# Tuning an antibody Fv against a Saprospira protein

The target was a muconolactone isomerase domain-containing protein from Saprospira, possibly a single domain of it.

Target sequence: MENYYMLEFEVPAEMQSHVEARSAEHHAKVEELMAQGRIQSFSYSANALRSWAIVRASSAIEVMRLIQELPLQDCMIPSIISLESHHAAAPALAVAAQ

Starting Fv, numbered sequentially along each chain: VH: QVQLQQSGAELVKPGASVKLSCKASGYNFASSASYWVKQRPGQGLEWIGEIYAPRELKNFNEKFKSKATLTVDKSSSTAYMQLSSLTSEDSAVYYCTRQPHFKYWGQGTLVTVSA VL: DIQMTQSPASLSVSVGETVTITCRASENVYNRVAWYQQKQGKSPQLLVYAADDLADGVPSRFSGSGSGTQYSLKINSLQSEDFGSYYCQHDSGESMTFGGGTKLEIK

A model of the two together, with the target as the first chain:
Amino acid sequence: MENYYMLEFEVPAEMQSHVEARSAEHHAKVEELMAQGRIQSFSYSANALRSWAIVRASSAIEVMRLIQELPLQDCMIPSIISLESHHAAAPALAVAAQ
Amino acid sequence: QVQLQQSGAELVKPGASVKLSCKASGYNFASSASYWVKQRPGQGLEWIGEIYAPRELKNFNEKFKSKATLTVDKSSSTAYMQLSSLTSEDSAVYYCTRQPHFKYWGQGTLVTVSA
Amino acid sequence: DIQMTQSPASLSVSVGETVTITCRASENVYNRVAWYQQKQGKSPQLLVYAADDLADGVPSRFSGSGSGTQYSLKINSLQSEDFGSYYCQHDSGESMTFGGGTKLEIK
């Protein structure tokens, strides 16, 4: 049975230029993981120096392995939070055709 | 450049223990997981287990859970695997590797268990 | 734990031939499959990850495919440097399992 996890990444201020230099590569990897169904959603706030992801995985071990695939993982401080439930609005415009 | 440098070959007696090391460079070891793989002569690869350095979270192949102990030293960027109660079945090359996708492997450490 | 059944165990083939190696997982591994090449006396080298993504520097004659429980590595137009052992591997769930390996020998 798969579970949901909240990932929160904090970007230290001194790493901001490293993040900007590799952001395109990181976003491409995130899109790949979304296409695989491993990442359900991804959000980034530049002014907060944080990003968030909802991840679908069978264990915290799988989440840890997913973090290791991210190009920016060396530039960010992750927090892994197990979610007991997850509910999201169905996207009215993008859903259904699949 | 990423490198994983493993300790030298070991010749040990049955019943003893051995501690193998894997020194990492070129990446943030303290935020990474390390993996260990066994290969007996002329045979395939077996996953032993993993250790996630930030929290020392460990996960093992059930076959090796009582055989192997995994630890890390973040200050020296070194992963360790101790093998206990050695038998001839433990004679093998042992590799360390890292995620993602096991792109980087150590050179292997040969352990020979001989009476 | 999820089992990976790799076939064939060995092949003897000529340069220029096309080779397909297969792995069957005992349950769905969600394309979390990698393929490795190992030359005698050397560490394994990654060829393919995520079932069909070619690792950097790997020649385009290598390709991976599959989904669910069935996965394949294909080598088109085999070269003399391609001999060695090949292994599939999954990392789905809490386990990691390698296939039994395929020894590829060049005639």

All structures and binding changes below are computational predictions, not measurements.

1. The first mutant was VH E50->F/L57->Y. VH E50 had formed a salt bridge with target R65 and packed on M64, while VH L57 lay against target I61. Predicted affinity decreased sharply from the starting design, and no reliable pose emerged. Losing the charge pair or crowding the target helix with aromatic rings could be responsible.

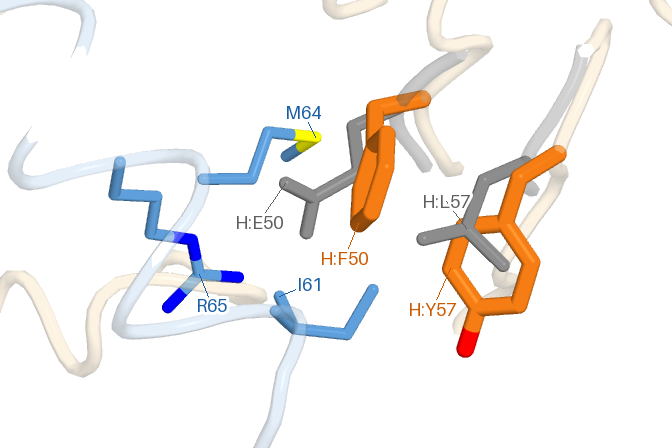
VH E50->F/L57->Y overlaid on the earlier pose near target I61, M64 and R65, with old side chains gray, new ones orange and target residues blue. In every panel, a dashed line is a polar contact in that particular model; some don't hold up in repeat predictions, and the text doesn't count them.

2. VH Y52->N came with VL G93->K. The tyrosine had rested on target M64, and the glycine backbone had hydrogen-bonded to target E62 and R65. The pair was predicted to destabilize the complex severely, leaving its geometry uncertain. Asparagine offers methionine little nonpolar surface, and lysine may be unwelcome beside an arginine.

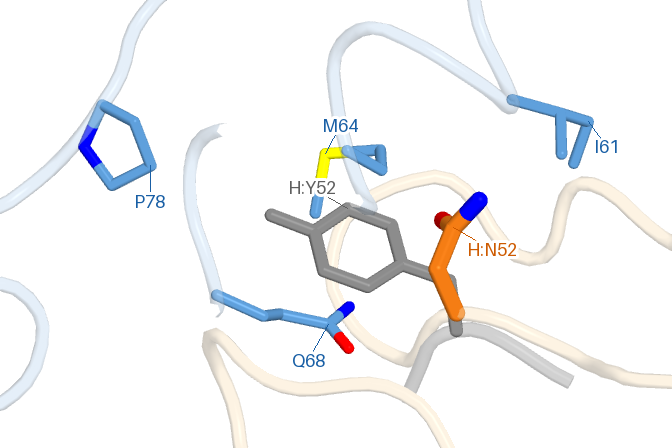
VH Y52->N with target I61, M64, Q68 and P78.

3. VL E94->D shortened a side chain that packed on target S59. The substitution was predicted to be tolerated, with no real gain, so the starting design remained the current lead. Aspartate hydrogen-bonded to S59 and, through its backbone, to R65, apparently an even trade for the packing.

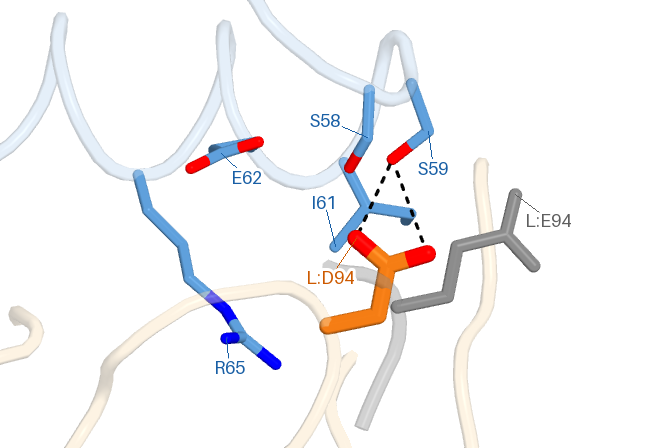
VL E94->D with target S59, I61, E62 and R65.

4. In VH Y27->N/VL S95->G, the tyrosine had only grazed target D74, while the serine backbone had hydrogen-bonded to target R65. This was a much poorer predicted binder, with no dependable pose. Glycine can still make backbone bonds, so a floppier loop is one possible cause, and lost structural support from the tyrosine is another.

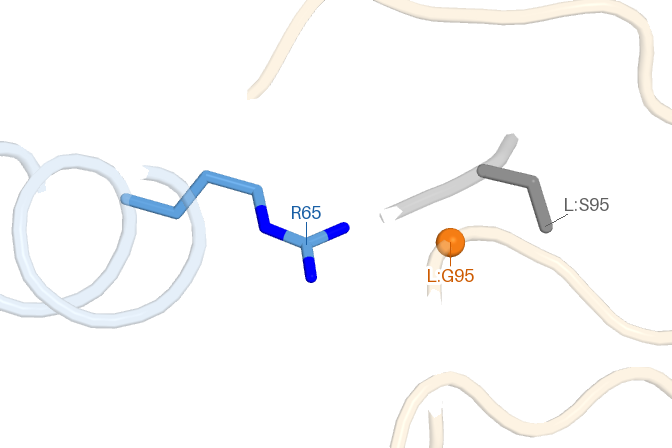
VL S95->G beside target R65.

5. VH E50->T changed only the glutamate that paired with target R65 and touched M64. It was predicted to be highly damaging, and the complex could not be placed with confidence. Threonine is short and neutral, and phenylalanine in mutant 1 was also uncharged, which suggests that R65 needs an acidic partner here.

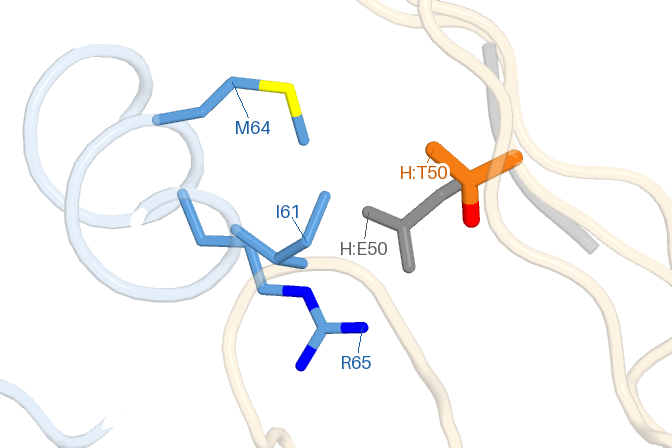
VH E50->T overlaid on the earlier pose near target I61, M64 and R65.

6. Next came VH Y35->H/VL G93->D. The tyrosine had brushed target M64 and R65, and the glycine backbone had bonded to target E62 and R65. Predicted affinity decreased, and the pose was unresolved. Both charges had now been tried at VL 93, hinting at little room for a side chain, though each came with a second substitution.

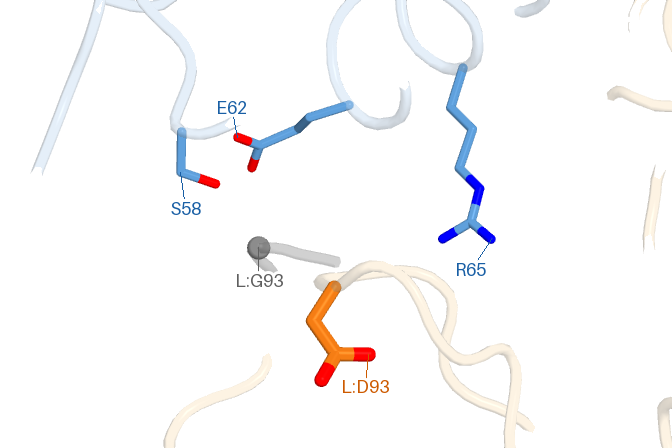
VL G93->D with target S58, E62 and R65.

7. VH S32->Y/K58->S replaced a serine in faint contact with target Q68 and Q73, and a lysine with no lasting target contact. The mutant was predicted to strengthen binding and became the current lead. VH Y32 packed on target D74 and hydrogen-bonded to it, and neighboring VH S31 engaged Q73 and D74, although packing by VH N28, E50 and L57 fell away. VH S58 stayed clear of the target, so the tyrosine's longer reach is the likelier explanation, though it was not tested alone.

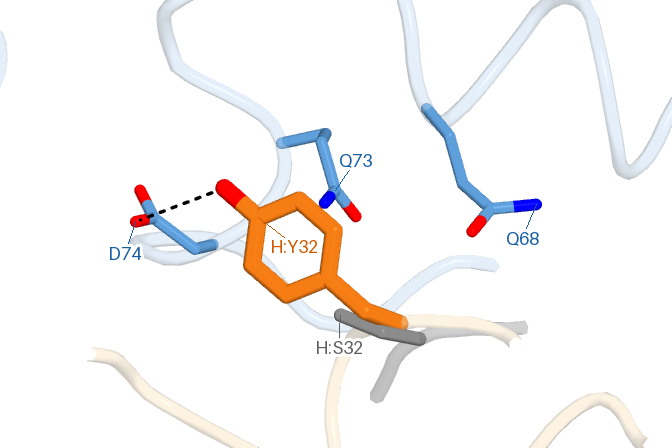
VH S32->Y with target Q68, Q73 and D74.

8. VH S31->G/VL G93->A altered a serine that packed on target D74 and made a backbone bond to Q73, plus the glycine bonded to target E62 and R65. Predicted binding weakened greatly against the current lead, and no trustworthy pose remained. Even a methyl group may be too much at VL 93, or glycine may have loosened the first VH loop.

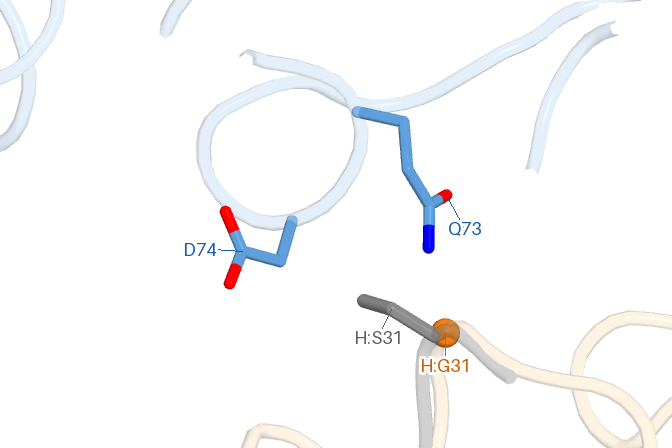
VH S31->G near target Q73 and D74.

9. VH S31->R/Y52->F changed that same serine and the tyrosine now packed on target M64 and Q68. The result was a poorer predicted binder. Arginine added hydrogen bonds to the backbone of target Q73 and M76, and phenylalanine packed on I61, M64 and R65. However, hydrogen bonds from VH N28 and Y32 to target D74, and from VH Y35 to target R65, disappeared, perhaps outweighing the gains.

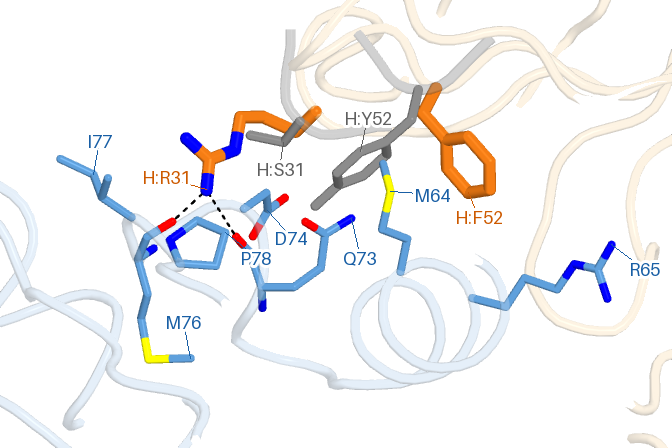
VH S31->R/Y52->F with target M64, R65, Q73, D74, M76 and P78.

10. VH S31->L replaced the serine beside target Q73 and D74 on its own. It was predicted to stabilize the complex and was carried forward. Leucine kept the packing on D74 but lost the backbone bond to Q73. Elsewhere, VH Y32, E50 and P54 gained packing on target Q73, M64 and P78, respectively, while VH N28 and VL E94 lost contacts. Nonpolar bulk probably seats this loop better than a small or charged residue does.

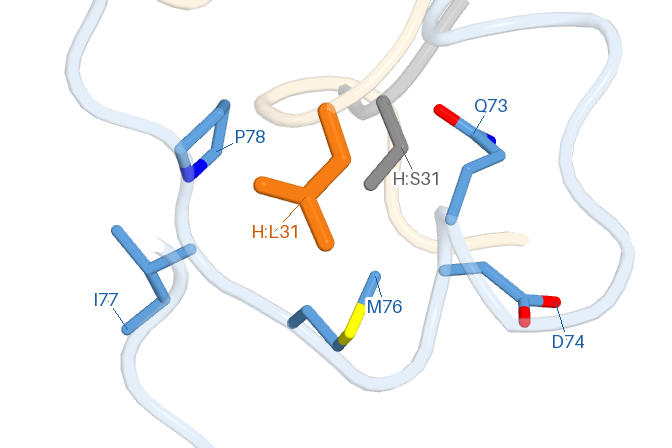
VH S31->L with target Q73, D74, M76, I77 and P78.

11. VH Y35->W/Y52->K exchanged a tyrosine in light contact with target R65 and another resting on target M64 and Q68. Predicted affinity decreased steeply, with no convincing pose. Lysine would bring a charge against a largely nonpolar patch, and tryptophan may be too bulky for its site.

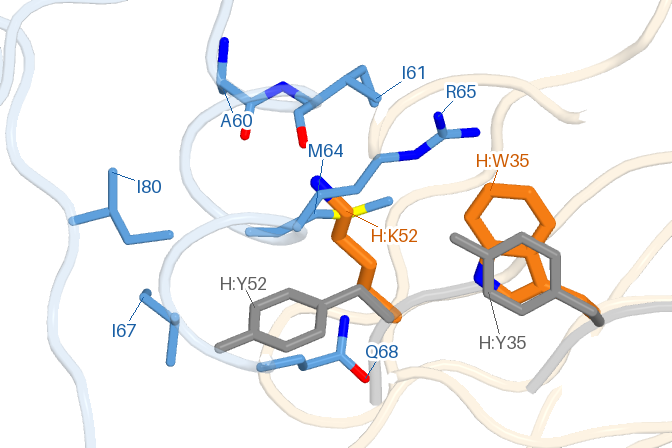
VH Y35->W/Y52->K overlaid on the earlier pose near target I61, M64, R65, I67 and Q68.

12. VH N59->S/VL R32->K involved an asparagine packed on target I61 and an arginine that paired with target E69 while sitting near the like-charged R38. These conservative substitutions were predicted to be very damaging. Both new residues kept those interactions, and a backbone bond to target R65 shifted from VL D91 to VL E94. The contacts do not explain so large a drop.

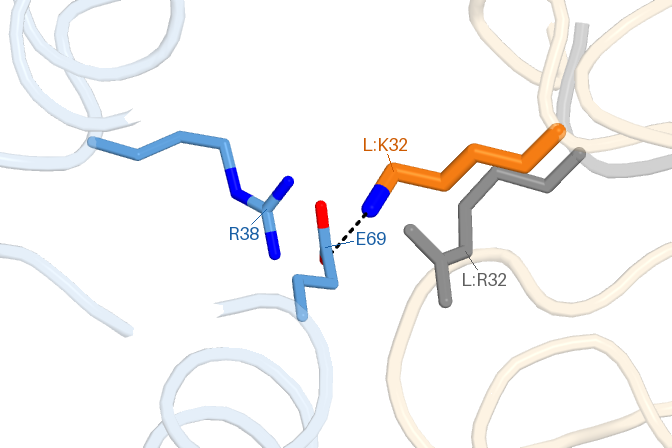
VL R32->K with target R38 and E69.

13. VH L57->G removed a side chain covering target A60, I61 and M64. This was predicted to weaken binding drastically, and the pose became uncertain. The leucine probably shields this hydrophobic helix face from water, which glycine cannot do.

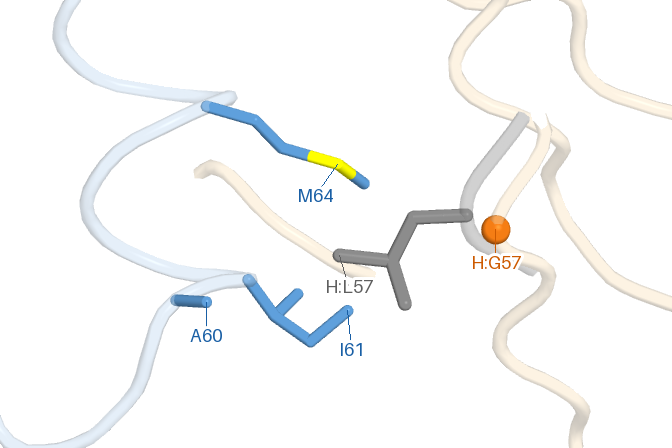
VH L57->G overlaid on the earlier pose near target A60, I61 and M64.

14. VH A33->F/L57->I paired a change at that leucine with one at an alanine whose backbone bonded to target Q68. The mutant was a far poorer predicted binder. Phenylalanine kept the bond and packed on target I61, M64, R65 and Q68, but isoleucine only skimmed M64, and VH E50, Y52 and P54 lost packing. The ring may have displaced its neighbors, or isoleucine's branching may fit the helix badly.

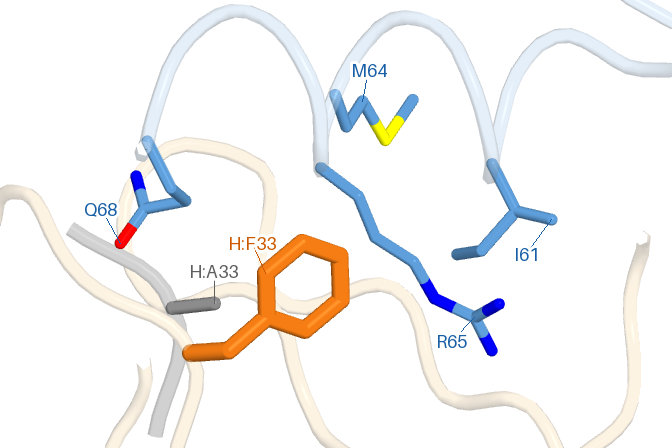
VH A33->F with target I61, M64, R65 and Q68.

15. VH L31->G/Y52->F changed the leucine on target D74 and the tyrosine on target M64 and Q68. Together they were predicted to destabilize the complex strongly. Glycine made a backbone bond to Q68 but gave up D74, while phenylalanine packed on M64, I67 and Q68. Losing the leucine's bulk is a plausible cause, although the missing tyrosine hydroxyl, shared with mutant 9, could also matter.

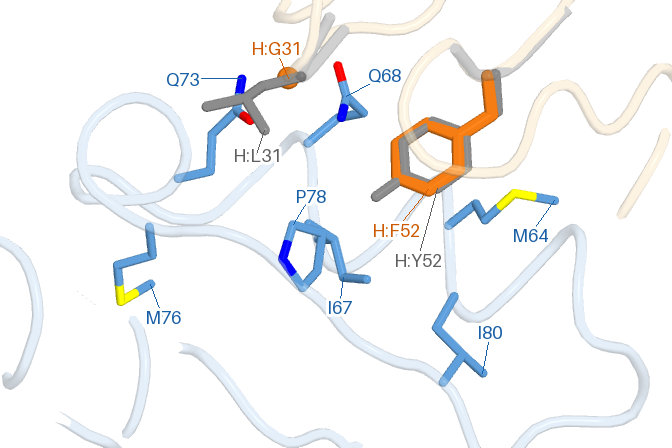
VH L31->G/Y52->F with target M64, I67, Q68, Q73 and M76.

16. VH R55->N/P100->L replaced an arginine packed on target I80 and a proline that scarcely reached target Q68. The combination was predicted to be advantageous and became the current lead. Asparagine kept only slight contact with I80, but leucine packed on R65 and made a backbone bond to Q68. VH Y35 also bonded to Q68 as VH A33 let go, VH Y52 moved from Q68 to I67, and VH L31 reached I77. Replacing proline frees a backbone NH and may have helped the loop settle, though neither substitution was isolated.

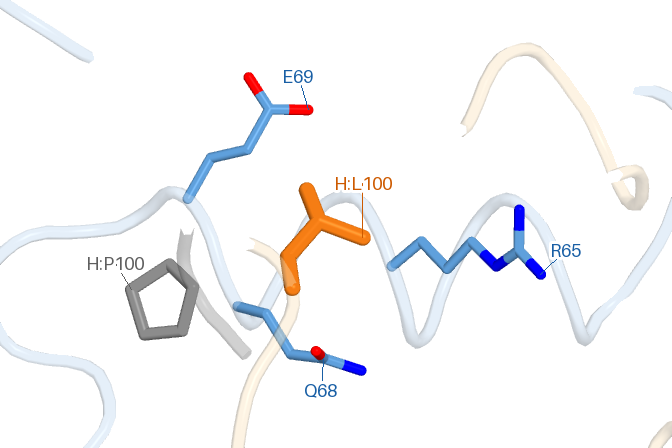
VH P100->L with target R65, Q68 and E69.

17. In VH H101->Y/VL M96->W, the histidine had no persistent target contact and the methionine lay just within reach of target R65. Predicted affinity decreased relative to the current lead. Tyrosine found no steady partner either. Tryptophan packed on R65, but VH L100 lost its bond to target Q68 and VH Y52 slid from I67 back to Q68, suggesting that the added bulk disturbed the fit.

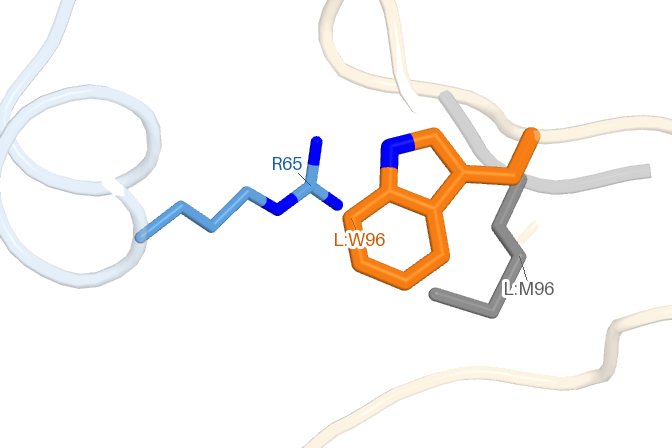
VL M96->W beside target R65.

18. VL E94->D/M96->W changed the same methionine and a glutamate that now packed on target S59 and I61, hydrogen-bonded to S59 and made a backbone bond to R65. The pair was predicted to weaken binding. Aspartate kept only the backbone bond. Tryptophan again packed on R65, while VH L100 lost its hold on R65 and Q68, and VL R32 lost its salt bridge to target E69. The recurrence suggests that tryptophan crowds VH L100, though the shorter acid may also have contributed.

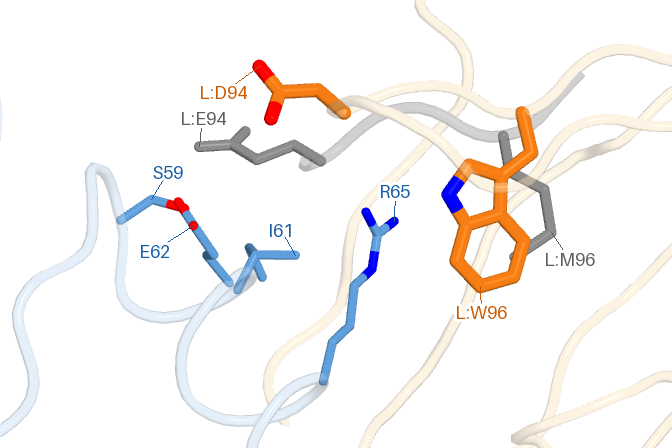
VL E94->D/M96->W with target S59, I61, E62 and R65.

The best design overall was mutant 16, carrying VH S31->L/S32->Y/R55->N/K58->S/P100->L. It was a far better predicted binder than the start, and its interface was modelled with confidence.

Final sequence: VH: QVQLQQSGAELVKPGASVKLSCKASGYNFALYASYWVKQRPGQGLEWIGEIYAPNELSNFNEKFKSKATLTVDKSSSTAYMQLSSLTSEDSAVYYCTRQLHFKYWGQGTLVTVSA VL: DIQMTQSPASLSVSVGETVTITCRASENVYNRVAWYQQKQGKSPQLLVYAADDLADGVPSRFSGSGSGTQYSLKINSLQSEDFGSYYCQHDSGESMTFGGGTKLEIK

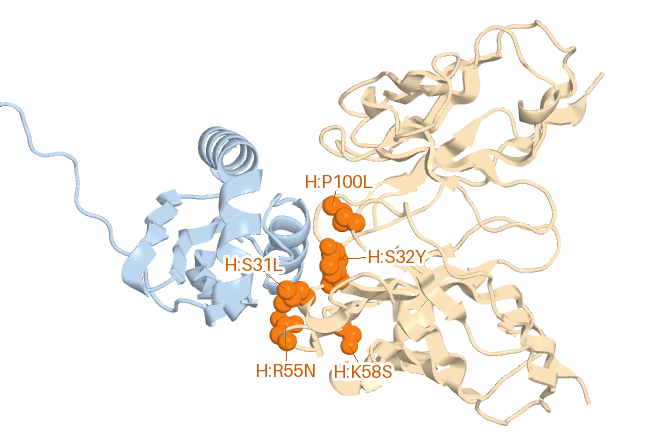
The final complex, with the target pale blue, the binder pale orange and side chains that differ from the start shown as orange spheres.

The predictions favor a binder that surrounds target R65, with an acid at VH 50, leucine at VH 100 and backbone hydrogen bonds from VL D91, G93, E94 and S95. Nearby, target A60, I61, M64 and I67 appear to want nonpolar cover from leucine at VH 57 and tyrosine at VH 52. The target stretch from Q73 to I77 suits leucine at VH 31 and tyrosine at VH 32. VH Y35 bonding to target Q68, VL R32 pairing with target E69, and contacts from VH P54 and N59 complete the modelled interface.

The clearest things to avoid are removing the charge at VH 50 and stripping the side chain from VH 57. Paired substitutions argue more tentatively against glycine at VH 31, any side chain at VL 93, replacing the tyrosines at VH 35 and 52, and large rings at VH 33 or VL 96. Extra contacts at one position were often predicted to be a poor bargain when neighboring residues lost theirs.